# Mutations in an antibody Fv against a Moranbacteria endonuclease

The target was an endonuclease from Candidatus Moranbacteria, or possibly one domain of it.

Target sequence: MITVYALYDRISEQIYVGMTNDLERRISEHKRGQSFYTKRFKDFHLIYSEEFANYVDGRKKEKSLKNASGKEFLRGLIKQAGVV

Starting Fv, numbered sequentially along each of its VH and VL chains: VH: QVQLQQSDAELVKPGASVKISCKASGYVFIFYQMHWVKQKPEQGLEWIGYINPANGNTKYNEKFKGKATLTADKSSSTAYMQLNSLTSEDSAVYFCKMFYSPYWGQGTTLTVSS VL: DIVMTQSQKFMSTSLGNRVSVTCKASQNVGSRVAWFQQKPGQSPKTLIYSASNRYSGVPDRFTGSGSGTDFTLTINNVQSEDLAEYFCQQSNYSPRTFGGGTKLEIK

Backbone model:
């Protein structure tokens, strides 16, 4: 099982999109600064997750969230929730 | 604090439908999957599926497709599970559970009896 | 579906003892196992995620171990409030599946 997820850092206002086989462990790693792309995140939150049976479908979703329309969707969630 | 408040126990007849609610508070509802679990006495726990409130996407245990329908209302921070064509095998306690946390709802007891 | 087997349905112990609840997966699930505690008349509470990680607020006398197919929840220095049923769950494959439970009784 593969999970596609997104993190939002309130300080940098950056979104990170990732894919993992263990979301809870992966978020723990991000919080400890053990990820290259998110080690500078100071105050981040999980804002999206979706599970897939296989890598191929997960990879398609990950790519779609990294493009302009995917980032717009994720920014919409942040605005809707009031997380700024 | 995270809290999941479920609707009251139901006593229903075979063939009916029921809709169980799970109202969430203390966290951002649309960021987290809501999972549903069935517990029968002495039979243990079965995973039913989850809903992503952000976009309404669902994943179901194949065993529960056609039996359960998961929905969510963003404005009220409430997840719902509808169970159709009830039989005595559907008599159980049903829990909602927030993904990525230890928090479970208090459970809703469903009794299907003629 | 992945079958999660808890071979001991009941266990009995005394205060202060150490007990181990075992869980065996029908195939390799990596470390994607969680442990739940359900006290009588209550909803379950998650104790352990990813085989060995405690959630905040879970006493450190609860430890999880194992990977692949064999998993253990160990309760050191058993307390009266540990009277509960304990379930394992795998989440490496869909559908998520639970063990049948182990009821811990305290003499």
């Amino acid at each position: 099982m593969i999970t596609v997820y997104a993190l939002y850092d309130r300080i940098s206002e950056q979104i990170y999109v990732g894919m993992t086989n263990d979301l809870e462990r992966r978020i723990s790693e991000h919080k400890r600064g053990q990820s290259f792309y998110t080690k500078r995140f100071k105050d981040f939150h999980l804002i999206y997750s979706e599970e897939f049976a296989n890598y191929v479908d997960g990879r398609k979703k990950e790519k779609s969230l990294k493009n302009a329309s995917g980032k717009e969707f994720l920014r919409g969630l942040i605005k809707q929730a009031g997380v700024v | 604090q995270v809290q999941l408040q479920q609707s009251d126990a139901e006593l229903v007849k075979p063939g009916a439908s029921v809709k169980i609610s799970c109202k969430a508070s203390g966290y951002v509802f649309i960021f987290y999957q809501m999972h549903w679990v069935k517990q029968k006495p002495e039979q243990g726990l079965e995973w039913i599926g989850y809903i992503n409130p952000a976009n309404g996407n669902t994943k179901y245990n194949e065993k529960f497709k056609g039996k359960a329908t998961l929905t969510a209302d963003k404005s009220s921070s409430t997840a719902y599970m509808q169970l159709n064509s009830l039989t005595s095998e559907d008599s159980a306690v049903y829990f909602c559970k927030m993904f990525y946390s230890p928090y479970w709802g208090q459970g809703t007891t469903l009794t299907v009896s003629s | 579906d992945i079958v999660m087997t808890q071979s001991q349905k009941f266990m009995s112990t005394s205060l202060g003892n150490r007990v181990s609840v075992t869980c065996k997966a029908s195939q390799n699930v990596g470390s994607r196992v969680a442990w739940f505690q359900q006290k009588p008349g209550q909803s379950p509470k998650t104790l352990i995620y990813s085989a060995s990680n405690r959630y905040s607020g879970v006493p450190d006398r609860f430890t999880g171990s194992g990977s692949g197919t064999d998993f253990t929840l160990t309760i050191n220095n058993v307390q009266s409030e540990d009277l509960a049923e304990y379930f394992c769950q795998q989440s490496n494959y869909s559908p998520r599946t639970f063990g049948g439970g182990t009821k811990l009784e305290i003499k």

All structures and binding outcomes were predicted from modelled interfaces, and none was measured.

## VH Y50N + VH A54L

In CDR-H2, VH Y50 lay against target E51 and hydrogen-bonded to its backbone, while VH A54 touched target Y48 and L77. For this mutant, predicted binding deteriorated, and the starting design was kept.

VH N50 hardly reached E51. VH L54 retained both neighbours, but VH I30 and F31 lost contact with target L77. Removing the tyrosine or crowding L77 could explain the decline.

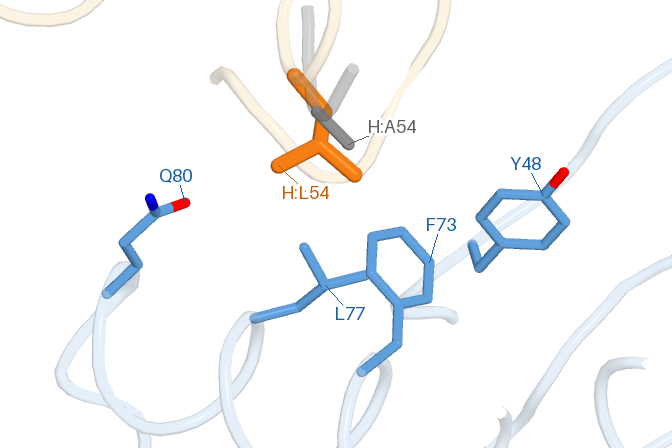
VH A54L is shown with target Y48, F73, L77 and Q80, the old side chain in gray, the new in orange and the target in blue. Dashes in these pictures mark polar contacts in a single prediction; the text goes by what most predictions agree on, which may be fewer bonds.

## VH N52R + VL N92D

VH N52 in CDR-H2 hydrogen-bonded to the backbone of target S49, and VL N92 in CDR-L3 shared a backbone hydrogen bond with target M1. When both mutations were introduced, modelled binding was greatly weakened, and neither was kept.

VL D92 preserved its bond. VH R52 formed a salt bridge with target E50, but hydrogen bonds to target S49 and E51 disappeared. The long arginine may have pulled its neighbours out of register with this strand.

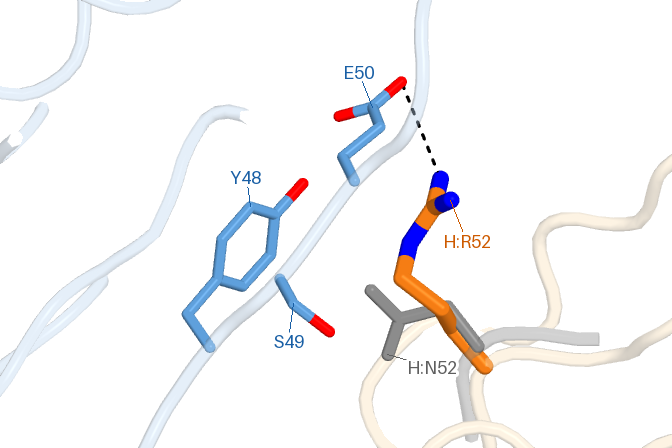
VH N52R is shown beside target Y48, S49 and E50.

## VL R32N + VL S91L

VL R32 in CDR-L1 formed a salt bridge with target D22 and hydrogen-bonded to the backbone of target N21. VL S91 in CDR-L3 only grazed target M1. The pair seemed inconsequential for predicted binding and was not adopted.

VL N32 lost the salt bridge but still bonded to N21 and touched D22, and VL L91 remained peripheral. The charge pair may have been worth little, as is common where water competes.

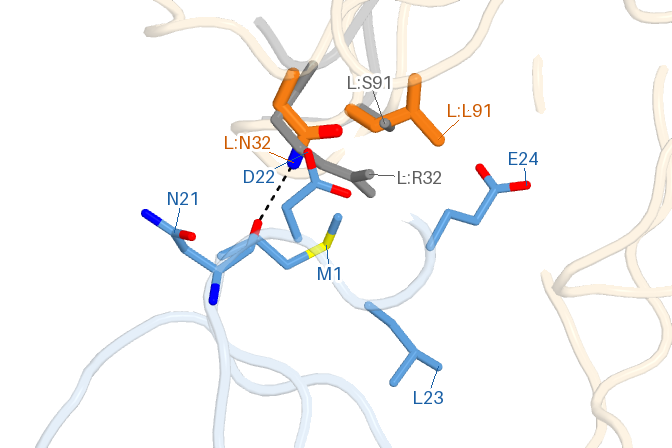
VL R32N + VL S91L is shown with target M1, N21, D22, L23 and E24.

## VH N52Q + VH Y100L

VH N52 bonded to the target S49 backbone, while VH Y100 in CDR-H3 rested on target E24 and I27 and hydrogen-bonded to target K31. The predicted change in binding was an increase, and this mutant became the best design so far.

VH Q52 kept the backbone bond and also reached target Y48. VH L100 settled against target L23 and E24, and VH K59 gained a salt bridge with target E50. The longer amide, leucine's fit against the helix, or both may have helped.

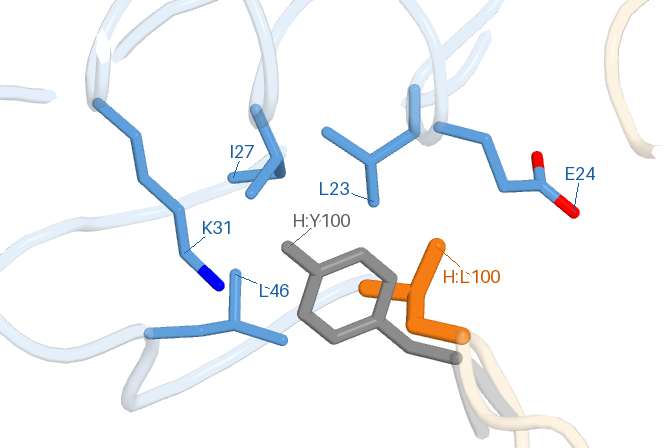
VH Y100L is shown with target L23, E24, I27, K31 and L46.

## VL S50N + VL S91V

VL S50 in CDR-L2 hydrogen-bonded to target D22, and VL S91 lay at the edge of target M1. For this mutant, computed binding deteriorated sharply, so both serines stayed.

The new residues made much the same contacts, although VH Q33 lost a hydrogen bond to target S49. The local contacts did not explain so large a decline.

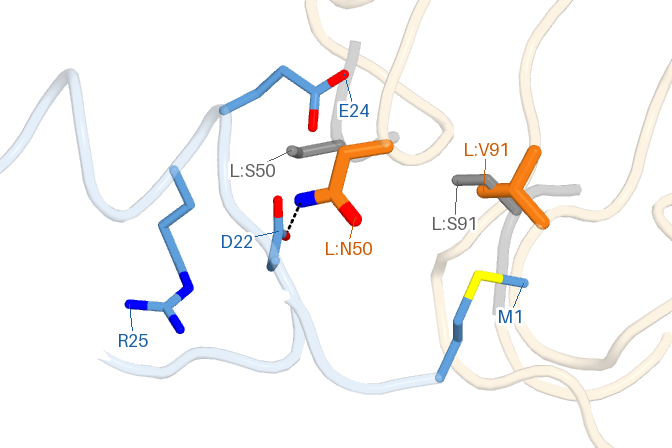
VL S50N + VL S91V is shown near target M1, D22, E24 and R25.

## VL R96S

VL R96 in CDR-L3 formed a salt bridge with target E51. When serine replaced it in the best design so far, predicted binding was greatly weakened, and the arginine was retained.

VL S96 made no lasting target contact. CDR-H2 also lost packing against target Y48 and its salt bridge to target E50. This single mutation suggested that the arginine both compensated the charge of E51 and steadied the neighbouring interface.

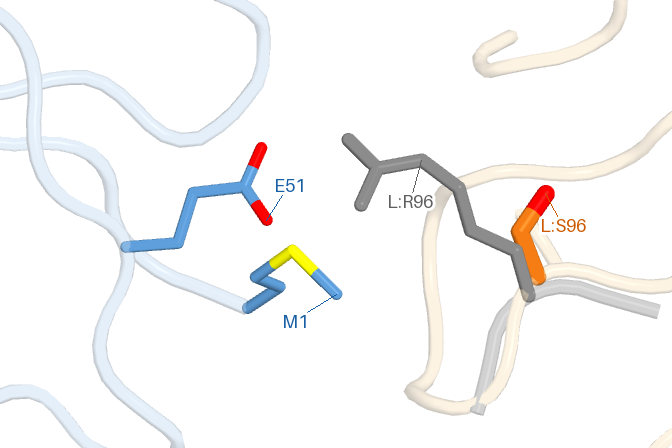
VL R96S is shown with target M1 and E51.

## VH F31H + VH N57K

VH F31 in CDR-H1 covered target L46, I47, L77 and A81, and VH N57 in CDR-H2 hydrogen-bonded to target E50. The pair appeared strongly unfavorable to modelled binding and was discarded.

VH H31 bonded to the L46 backbone but no longer reached L77 or A81. VH K57 paired with E50 while approaching the like charge of target K61. A polar ring on a hydrophobic patch and charge repulsion were both plausible costs.

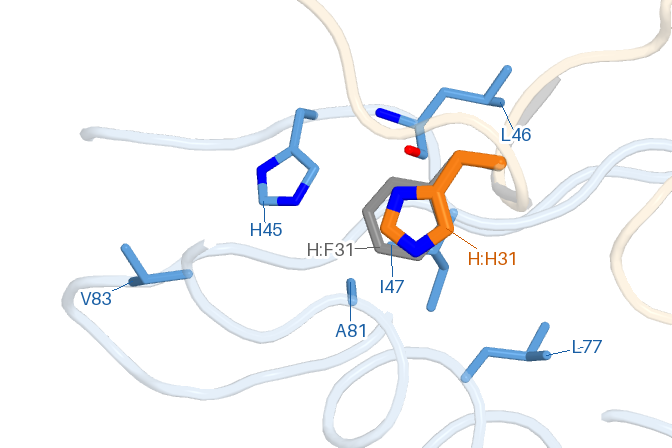
VH F31H is shown with target H45, L46, I47, L77, A81 and V83.

## VH V28I + VH F31L

In CDR-H1, VH V28 touched target A81, part of the hydrophobic patch under VH F31. The computed change in binding was a large decrease, and the mutant was dropped.

VH I28 made only glancing contacts. VH L31 missed target L77, as did VH I30, and VH Y32 left target L46. Hydrophobicity alone may not have replaced the reach of the phenyl ring, although the two mutations were not separated.

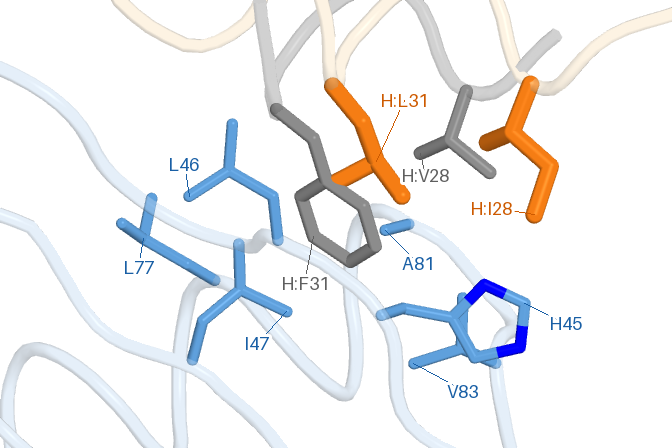
VH V28I + VH F31L is shown with target H45, L46, I47, L77, A81 and V83.

## VH A54S + VL Y49F

VH A54 sat against target Y48 and L77, and the framework residue VL Y49 against target E24. For this mutant, predicted binding deteriorated, and the best design so far stood.

VL F49 added contact with target S28, but VH S54 retained only L77, and its CDR-H2 neighbours lost packing against target Y48 and F73. A hydroxyl may have suited this largely nonpolar site poorly, though the VL mutation could also have contributed.

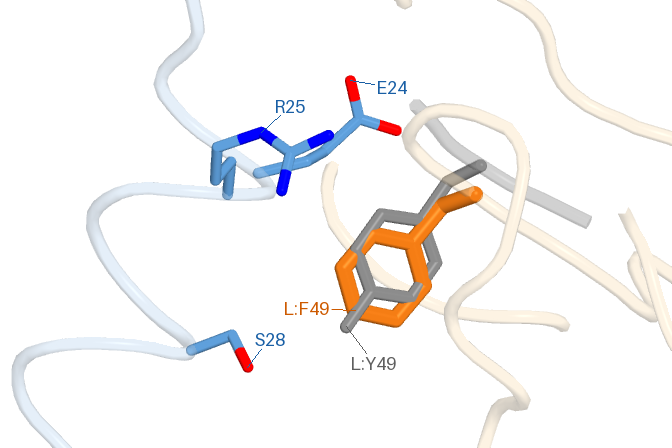
VL Y49F is shown beside target E24, R25 and S28.

## VL Y49F + VL S91P

VL Y49 contacted target E24, while VL S91 scarcely met target M1. When these mutations were introduced, modelled binding was weakened, and neither was carried forward.

VL F49 again reached target S28, VL P91 brushed E24, and VH Y50 lost its bond to target E51. Proline may have distorted CDR-L3, or the tyrosine hydroxyl may have mattered, since both mutants lacking it declined.

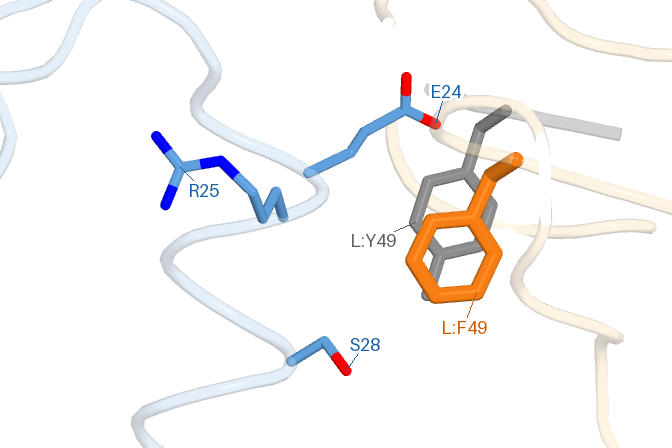
VL Y49F is shown with target E24, R25 and S28.

## VH Y50Q

VH Y50 supplied both packing and a backbone hydrogen bond at target E51. Glutamine here seemed unfavorable to predicted binding and was rejected.

VH Q50 made little contact with E51, and packing elsewhere against target Y48 and L77 diminished. Like the earlier asparagine, the amide apparently could not replace a rigid ring holding a hydroxyl against the strand.

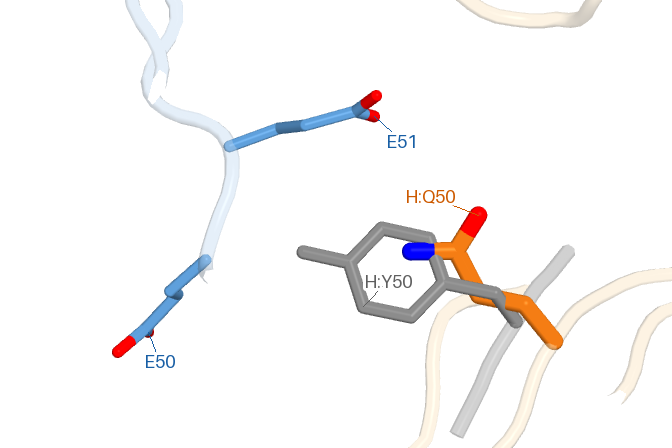
VH Y50Q is shown beside target E50 and E51.

## VH I30N + VH A54S

VH I30 in CDR-H1 lay on the target helix at L77 and Q80, and VH A54 touched target Y48 and L77. The predicted effect on binding was a decrease, so neither mutation was kept.

VH N30 shifted to target A81, VH S54 only skimmed the helix, and VH F31 lost L77. Placing polar groups around this leucine probably weakened its hydrophobic packing.

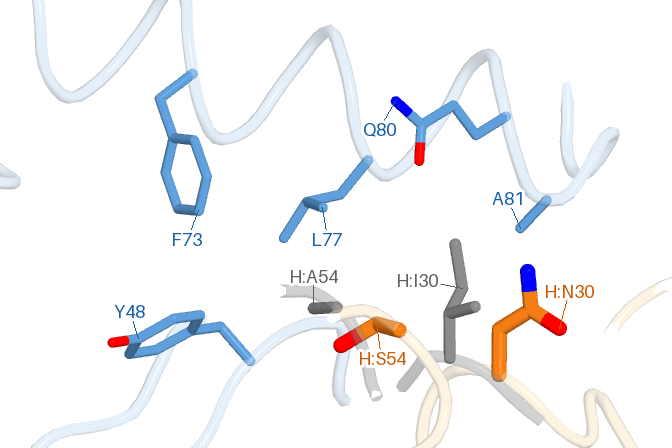
VH I30N + VH A54S is shown with target Y48, F73, L77, Q80 and A81.

## VH Q33M + VH Q52L

VH Q33 in CDR-H1 hydrogen-bonded to the side chain and backbone of target S49. VH Q52 bonded to the same backbone and touched target Y48. For this mutant, computed binding deteriorated, and both glutamines stayed.

VH M33 leaned on target E51 and VH L52 on Y48, but neither side chain could replace the hydrogen bonds. The polar groups of S49 were probably left short of partners.

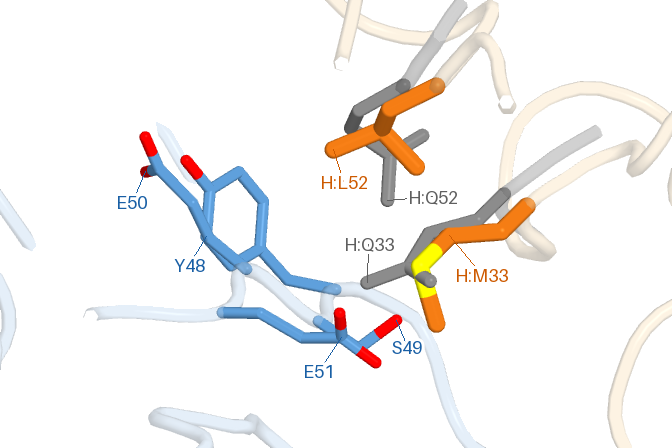
VH Q33M + VH Q52L is shown along target Y48, S49, E50 and E51.

## VH F31L + VL S91L

VH F31 spanned target L46, I47, L77 and A81, whereas VL S91 had only marginal contact with target M1. When both became leucine, predicted binding was greatly weakened, and the mutant was set aside.

VH L31 gained target H45 but lost L77, and VH I30 and Y32 again lost packing against L77 and L46. Because VL S91L had appeared in a neutral mutant, losing the phenyl ring was the likelier cause.

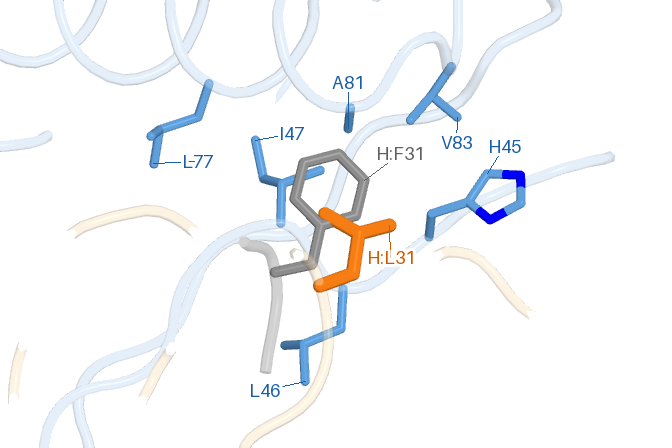
VH F31L is shown with target H45, L46, I47, L77, A81 and V83.

## VH Q33R + VL V33L

VH Q33 hydrogen-bonded to target S49, while VL V33 in CDR-L1 had no consistent target contact. The pair appeared inconsequential for modelled binding and was not adopted.

VH R33 kept a bond to the S49 side chain and formed a salt bridge with target E51, while VL L33 stayed off the interface. The lost bond to the S49 backbone and lost packing of VH L100 against target L23 may have offset the gain.

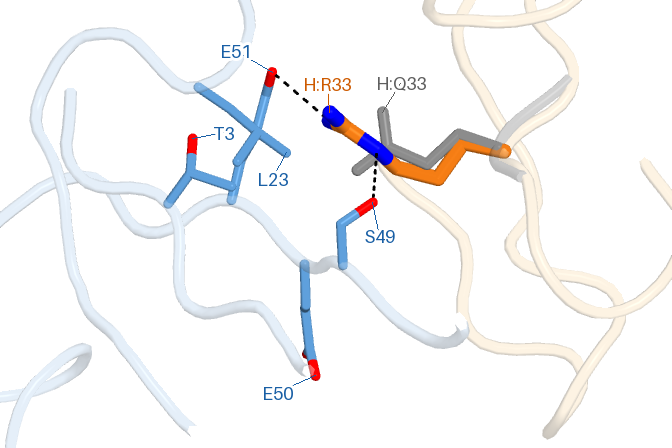
VH Q33R is shown with target T3, L23, S49, E50 and E51.

## VH F99Q

VH F99 in CDR-H3 rested against target L23. The computed change in binding was an increase, and the mutation joined VH N52Q + VH Y100L in the best design so far.

VH Q99 exchanged that packing for a hydrogen bond to target S49, and the framework residue VH K74 gained one to target Q80. Within reach of the serine, a polar partner was apparently worth more than a hydrophobic ring.

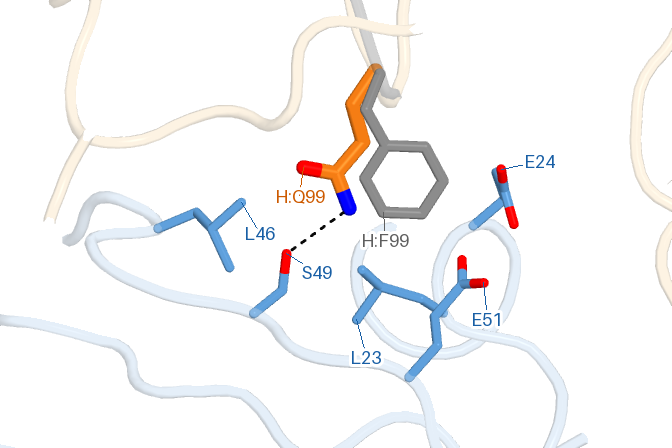
VH F99Q is shown with target L23, E24, L46, S49 and E51.

## VH A54G + VH N55D

In CDR-H2, VH A54 touched target Y48 and L77, while VH N55 hydrogen-bonded to Y48 and lay against it and target F73. For this mutant, predicted binding improved, and both mutations were carried forward.

VH G54 barely reached L77, and VH D55 kept the asparagine's contacts despite the nearby negative charge of target E50. VH I30 gained target Q80 and A81, although VH Q52 lost its bond to target S49. Glycine may have let the loop settle differently, but its effect was not separated from that of aspartate.

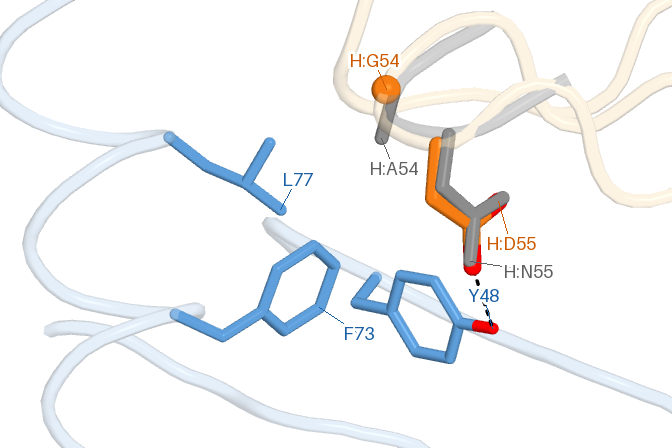
VH A54G + VH N55D is shown with target Y48, F73 and L77.

## VH Y50I + VL R96Y

VH Y50 and VL R96 converged on target E51, engaging its backbone and its charge respectively. When both were replaced, modelled binding was greatly weakened, and the mutant was rejected.

Neither new residue made more than slight contact with E51, and VH Q33 traded a hydrogen bond to target S49 for one to E51. Depriving the glutamate of its two partners was the likely cause, consistent with the single mutations at each position.

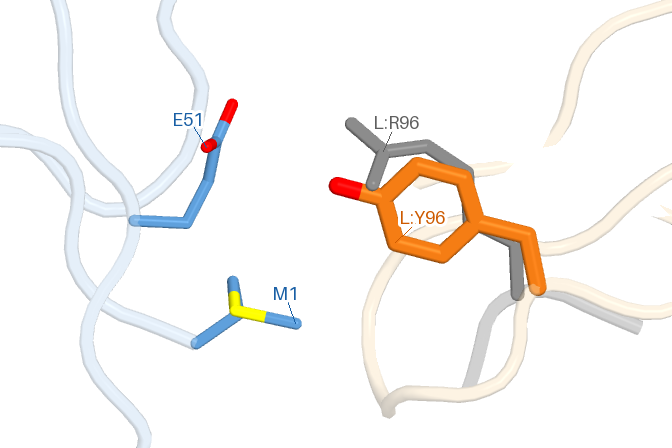
VL R96Y is shown beside target M1 and E51.

## Final design and target preferences

The best design overall carried VH N52Q + VH A54G + VH N55D + VH F99Q + VH Y100L, with VL unchanged. It was predicted to bind far better than the starting design, and its interface was modelled with confidence.

Final sequences: VH: QVQLQQSDAELVKPGASVKISCKASGYVFIFYQMHWVKQKPEQGLEWIGYIQPGDGNTKYNEKFKGKATLTADKSSSTAYMQLNSLTSEDSAVYFCKMQLSPYWGQGTTLTVSS VL: DIVMTQSQKFMSTSLGNRVSVTCKASQNVGSRVAWFQQKPGQSPKTLIYSASNRYSGVPDRFTGSGSGTDFTLTINNVQSEDLAEYFCQQSNYSPRTFGGGTKLEIK

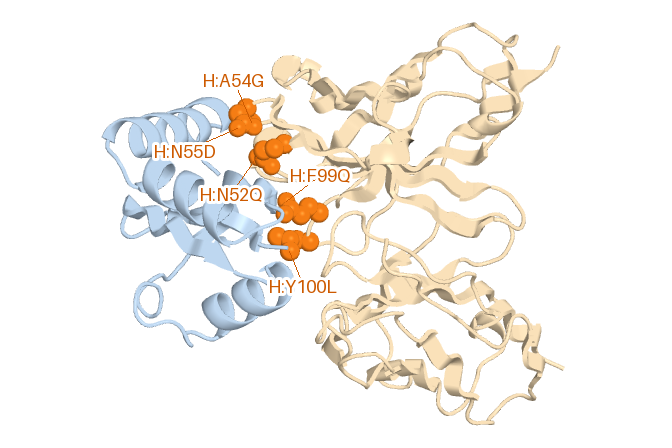
The final complex is shown with the target in pale blue, the Fv in pale orange and the mutated side chains as orange spheres.

The predictions favored polar partners along the target strand from Y48 to E51. Target E51 was best served by tyrosine at VH 50 and arginine at VL 96, and target S49 by hydrogen-bonding side chains at VH 33 and 99, where glutamine suited both. On the hydrophobic patch of target L46, I47, L77 and A81, they favored phenylalanine at VH 31 with nonpolar isoleucine at VH 30.

Glutamine at VH 52 with leucine at VH 100, and glycine at VH 54 with aspartate at VH 55, were supported only as pairs. The charge at VL 32 appeared dispensable, and new salt bridges did not ensure better predicted binding.

The predictions most directly disfavored replacing VH Y50 or VL R96. Paired mutations also argued against losing the phenyl ring at VH 31, placing leucine or serine at VH 54, putting arginine at VH 52, or making VH 33 and 52 both nonpolar. In VL, they favored leaving Y49, S50 and S91 as they were.